# Variants of a minibinder against precorrin-2 dehydrogenase

The target was precorrin-2 dehydrogenase from Lachnospiraceae.

Target sequence: MGYFPLYTDIRHFRILMVGGGAIALRRLKTLQMFHEHITVISPSVCKEIEDMVLEGFVTWISRSYVSGDLKNFDMVLAATDDREVNHIIFLEARREKIPVNISDCKEECSFYFPSVIKDGDIVIGVTSGGADHKKTKQTADRIRSLIWNQKD

Starting binder sequence: GSAREEFRKLARETVRKARALKKEGETKENRRAIIMLFQEFLDFVKENGLLDGYSSAEKDEFKRAMKAILSSDGDTDDQLEALLDRFLS

All structures here were computed, so every effect on binding is a prediction rather than a measurement.

## I35Q, M36L, K63H and K67Y

The first design combined I35Q, M36L, K63H and K67Y, and predicted affinity fell far below that of the starting binder, which remained the baseline. On the binder's second helix, I35 had rested against target E50, V53, L54 and W60, with M36 also against W60. On its third helix, K67 had formed a salt bridge with target D51, while K63 made only glancing contact. The variant had no reliable pose. A polar glutamine in a largely hydrophobic patch was one plausible cause.

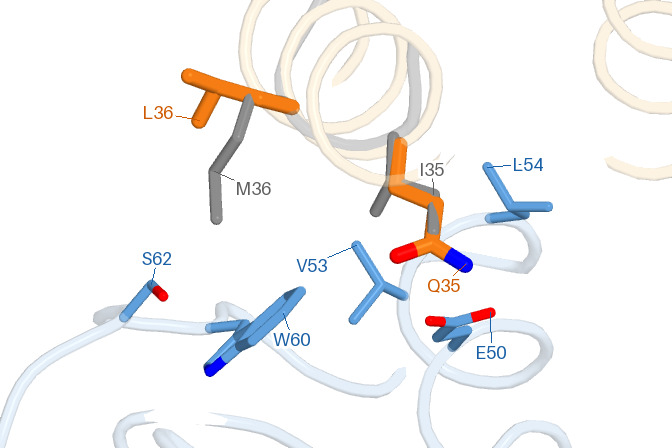
I35Q and M36L overlaid on the baseline pose near target E50, V53, L54 and W60, with old side chains gray, new ones orange and target residues blue. Dashes in these pictures mark polar contacts in a single prediction; some don't hold up in repeat predictions, and the text doesn't count them.

## F38L, K46M, S56D and K67Q

With F38L, K46M, S56D and K67Q, the modelled interaction became much weaker. Binder F38 and K67 had both leaned on target L54, whereas K46 and S56 only grazed target H37 and E36, respectively. No dependable complex emerged. The set may have uncovered L54, given up the charge pairing with target D51 and brought an acid too near E36.

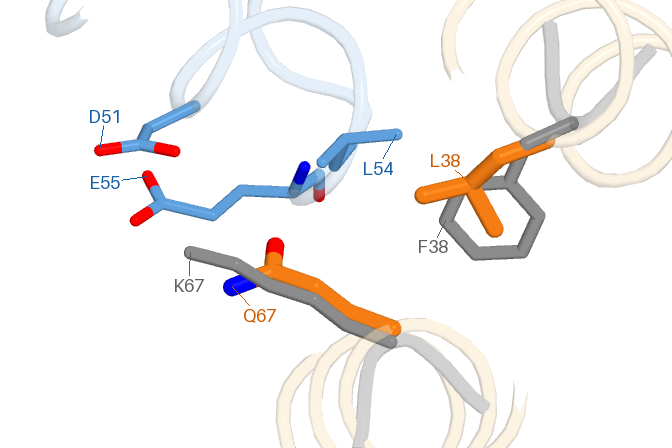
K67Q and F38L overlaid on the baseline pose beside target D51, L54 and E55.

## K46E

On its own, K46E was predicted to be deleterious. The lysine, on the binder's second helix, had only brushed target H37, yet the glutamate variant could not be placed with confidence. So faint a contact did not explain the result, although the charge reversal suggested that this edge of the site disfavored an acid.

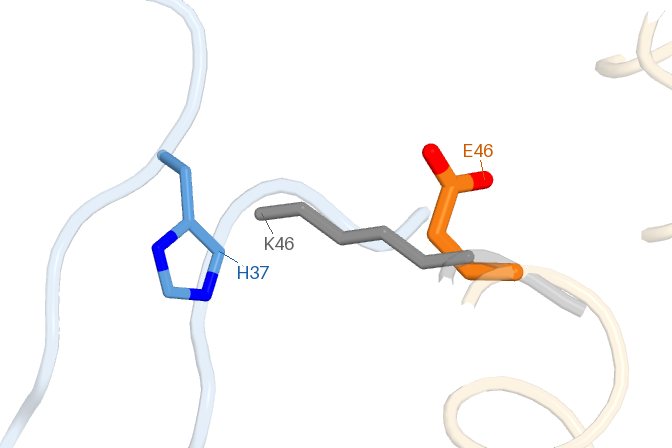
K46E on the binder beside target H37.

## Q39I, K46H, K63T and K67N

The design carrying Q39I, K46H, K63T and K67N came out far behind in the prediction. Binder Q39 had lain against target V53, T59 and W60 and hydrogen-bonded to the backbone of W60, on a strand. An isoleucine side chain cannot make that bond, and asparagine at 67 cannot keep a salt bridge to target D51. Either loss might have mattered, but the pose was uncertain and the peripheral K46 and K63 had also changed.

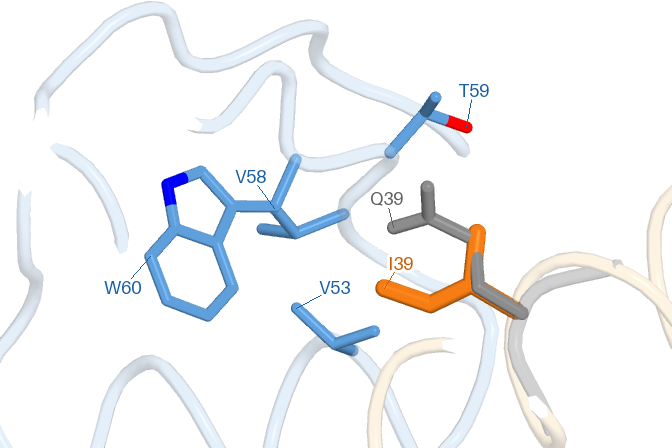
Q39I superimposed on the baseline pose with target V53, V58, T59 and W60.

## F38D and D43T

Pairing F38D with D43T lowered predicted affinity sharply. Both sat on the binder's second helix, where F38 had covered target L54 and D43 had scarcely reached target T59. The variant found no convincing placement. Setting a carboxylate against leucine, in place of an aromatic ring, seemed the likelier problem, since burying an unpaired charge is costly.

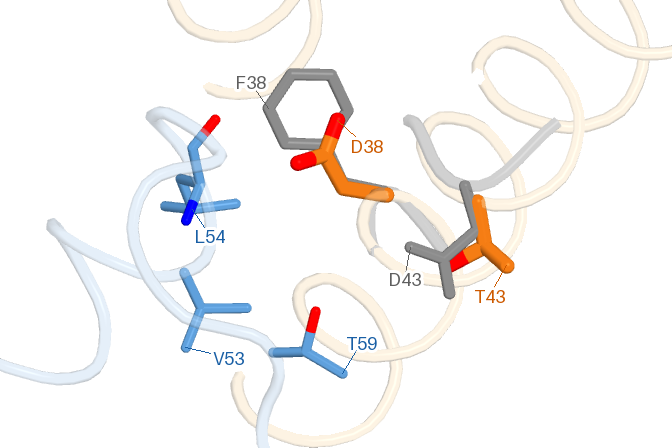
F38D and D43T with target V53, L54 and T59.

## R31E, I35R, S56D and K67G

Together, R31E, I35R, S56D and K67G were predicted to be strongly deleterious. Binder R31 and K67 had paired with the neighboring target acids E50 and D51, and neither new residue could do so. Arginine at 35 also brought charge and bulk to the patch around target V53, L54 and W60, while glycine may have loosened the third helix. Without a trustworthy pose, these remained inferences.

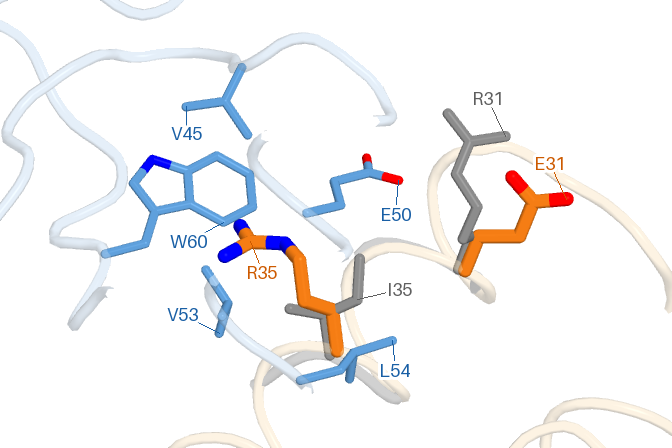
I35R and R31E laid over the baseline pose near target E50, V53, L54 and W60.

## M36R

The single replacement M36R made the modelled interaction much weaker. Methionine had lain against target W60, and with arginine the binder had no well-defined position. Arginine can stack on tryptophan in other settings, but this spot appeared to prefer an uncharged, pliable side chain against the ring.

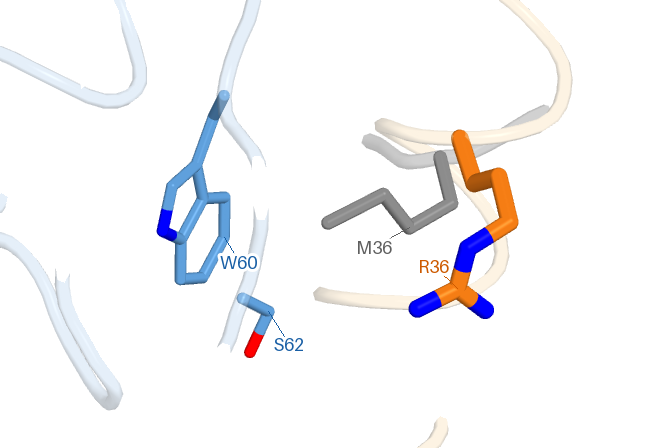
M36R next to target W60 and S62.

## R32A, F38V, K46G and K67H

Predicted affinity dropped steeply with R32A, F38V, K46G and K67H. Binder R32 had rested on target W60 and hydrogen-bonded to target S62, a reach that alanine lacks. Valine at 38 and histidine at 67 probably offered less to target L54 and D51, and glycine at 46 may have destabilized the second helix. The new contacts could not be established.

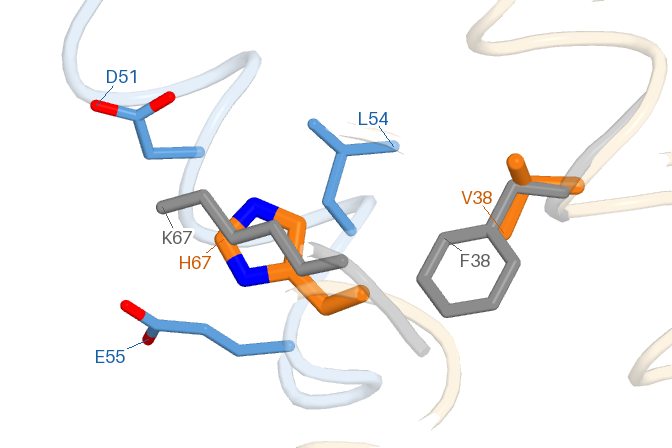
K67H and F38V near target D51, L54 and E55.

## R32Q and F38R

Combining R32Q and F38R left the design far behind the baseline in the prediction. Glutamine shortened the side chain that had reached target W60 and S62, and arginine put a charge where phenylalanine had met target L54. The pose was unresolved, but the result was consistent with L54 preferring a hydrophobic partner.

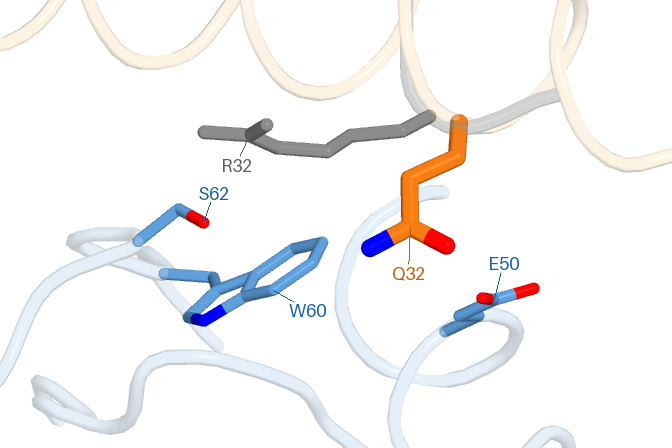
R32Q with target E50, W60 and S62.

## S56R and K63Y

The pair S56R and K63Y was predicted to be beneficial, and this design became the baseline. Both third-helix positions had previously only skimmed the target. Binder R56 now hydrogen-bonded to the backbone of target Q32 and lay along target E36, while Y63 settled against target E55 and G56. Binder K46 also gained a hydrogen bond to the G56 backbone. The larger side chains seemed to close gaps at the rim, though their separate contributions were unknown.

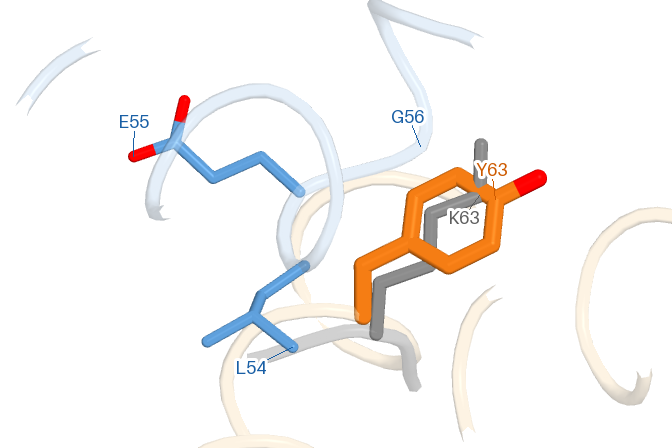
K63Y beside target L54, E55 and G56.

## F38I, L42K, R56P and Y63F

Adding F38I, L42K, R56P and Y63F to the new baseline greatly weakened the modelled interaction. Proline could not reproduce the arginine's bond to target Q32, and lysine at 42 put a long, charged side chain near target V53 and L54. The other replacements altered the rings facing target L54, E55 and G56. No reliable pose was available to separate these effects.

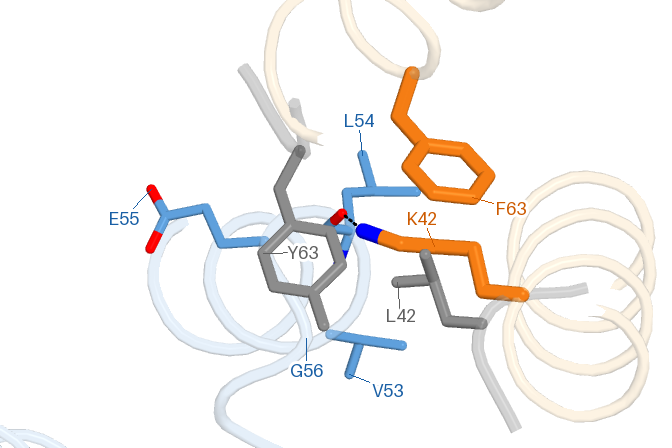
L42K and Y63F along target V53, L54, E55 and G56.

## M36D

M36D alone caused a large fall in predicted affinity. Where methionine had touched target W60, aspartate kept no stable contact with the target. Since both charges had now fared badly at binder position 36, the loss of nonpolar contact with the tryptophan was a better explanation than the sign of the charge.

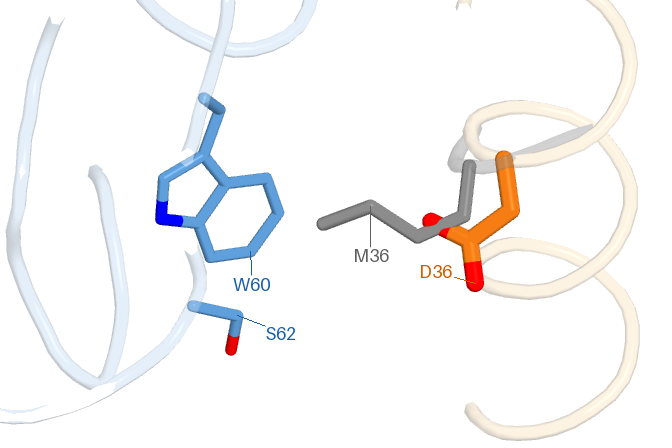
M36D near target W60 and S62.

## R56Y

With R56Y, the design came out behind in the prediction. Tyrosine made no lasting target contact, giving up the arginine's hydrogen bond to the target Q32 backbone and its contact with target E36. Binder Y63 also lost its hold on target G56. Bulk alone therefore seemed insufficient at 56, where a flexible, positively charged hydrogen-bond donor suited the surroundings better.

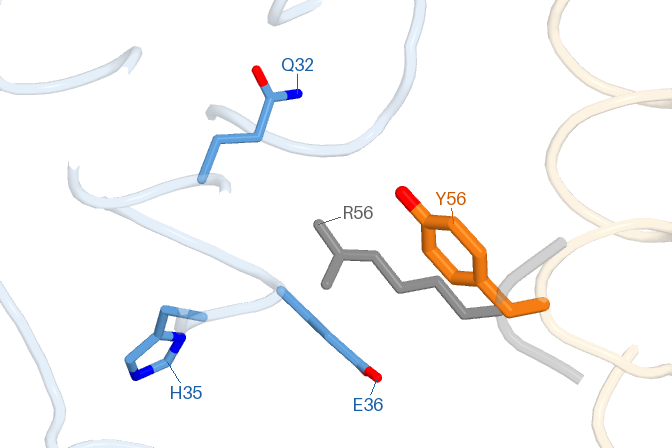
R56Y with target Q32, H35 and E36.

## L42N

L42N raised predicted affinity by a large margin and was carried into the baseline. Leucine, on the second helix, had made only marginal contact with target V53, L54 and G56. Asparagine hydrogen-bonded to the backbones of V53 and L54 and fitted against G56. A target helix ended here, so the amide probably satisfied exposed carbonyl groups, which leucine could not do.

Elsewhere, binder K46 came to rest on target H37, binder R56 bonded to the backbone of target H35, and binder K59 formed a salt bridge with target E36. These gains suggested that the whole edge had seated more closely.

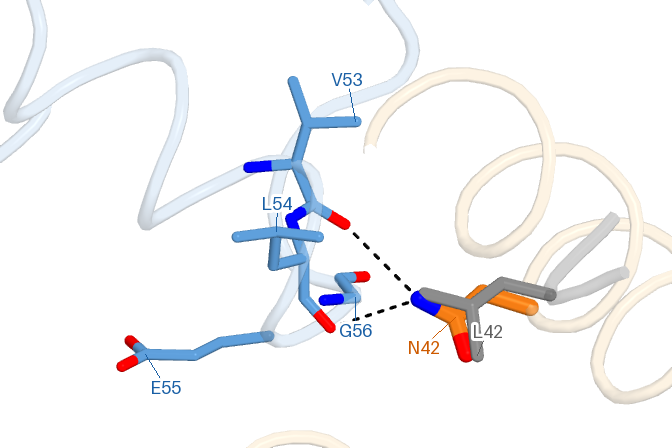
L42N beside target V53, L54, E55 and G56.

## R32Y and Q39V

The modelled interaction was far weaker after R32Y and Q39V. The original residues had both touched target W60, with R32 hydrogen-bonding to target S62 and Q39 to the W60 backbone. The variant had no credible pose. Valine, like isoleucine earlier, lacked the amide for that backbone bond, although neither replacement at 39 was tested alone.

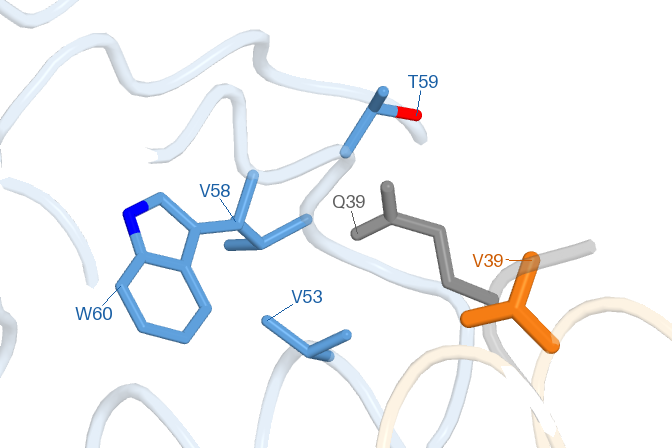
Q39V facing target V53, V58, T59 and W60.

## R31A, F38W, N42S and K67Q

The set R31A, F38W, N42S and K67Q was predicted to be highly deleterious. In this baseline, binder R31 formed salt bridges with target E50 and D51, despite lying near target K47, and binder K67 did so with target D51 and E55. Both binder charges were removed. Serine may also have been too short for the bonds made by N42, and tryptophan too large against target L54, but the uncertain pose left this open.

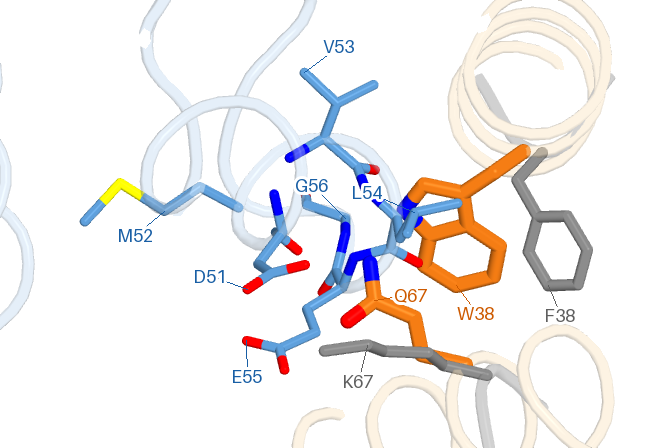
K67Q and F38W overlaid on the baseline pose along target D51 through G56.

## F7A, K46R, K59R and S71E

With F7A, K46R, K59R and S71E, the design came out ahead in the prediction, and all were kept. Binder R46 stayed against target H37 and hydrogen-bonded to it, in place of the lysine's bond to the target G56 backbone. Binder R59 preserved the salt bridge with target E36. Positions 7 and 71, on the first and third helices, had no persistent target contact before or after, and binder R32 lost its contact with target W60. The bond to H37 may have helped, but no replacement was isolated.

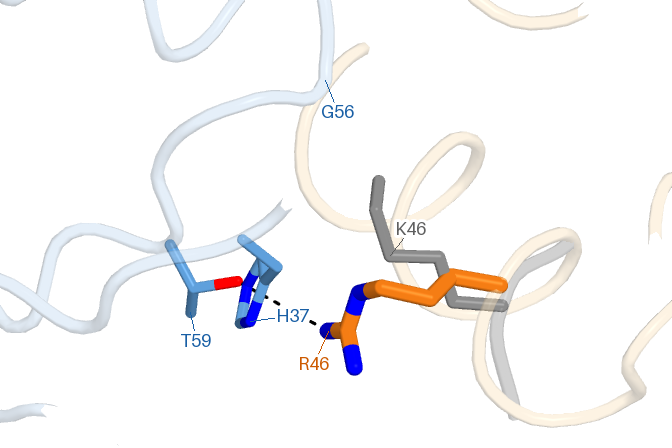
K46R near target H37, G56 and T59.

## The final design and the target's preferences

This last design was the best overall, with a confidently modelled interface and a predicted affinity far above that of the start. It carried F7A, L42N, K46R, S56R, K59R, K63Y and S71E.

Final binder sequence: GSAREEARKLARETVRKARALKKEGETKENRRAIIMLFQEFNDFVRENGLLDGYSRAERDEFYRAMKAILESDGDTDDQLEALLDRFLS

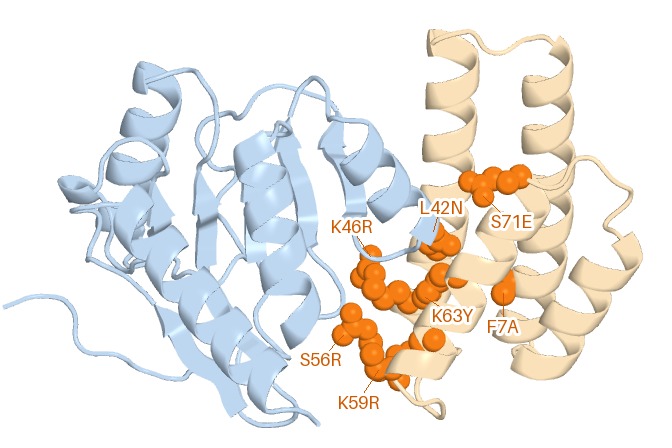
The whole final complex, with the target pale blue, the binder pale orange and side chains that differ from the start as orange spheres.

The predictions favored a hydrophobic center, with binder I35, M36 and F38 covering the patch formed by target V53, L54 and W60. Beside it they favored amides that bonded to the target backbone: Q39 at the W60 strand and N42 at the end of the V53 and L54 helix. Single replacements supported M36 and N42 directly, while the case for the others rested on contacts and combined changes.

Around that center, the favored designs carried long basic side chains, with binder R31 and K67 facing target E50, D51 and E55, binder R56 and R59 at the target E36 loop, and binder R46 at target H37. Binder R32 reached target S62, and the ring of binder Y63 covered target E55 and G56. The predictions argued against either charge at binder position 36, glutamate at 46 and tyrosine at 56. Less directly, they argued against polar or charged residues at 35 and 38, branched hydrophobic residues at 39, and removing the positive charges opposite the target's acidic helix.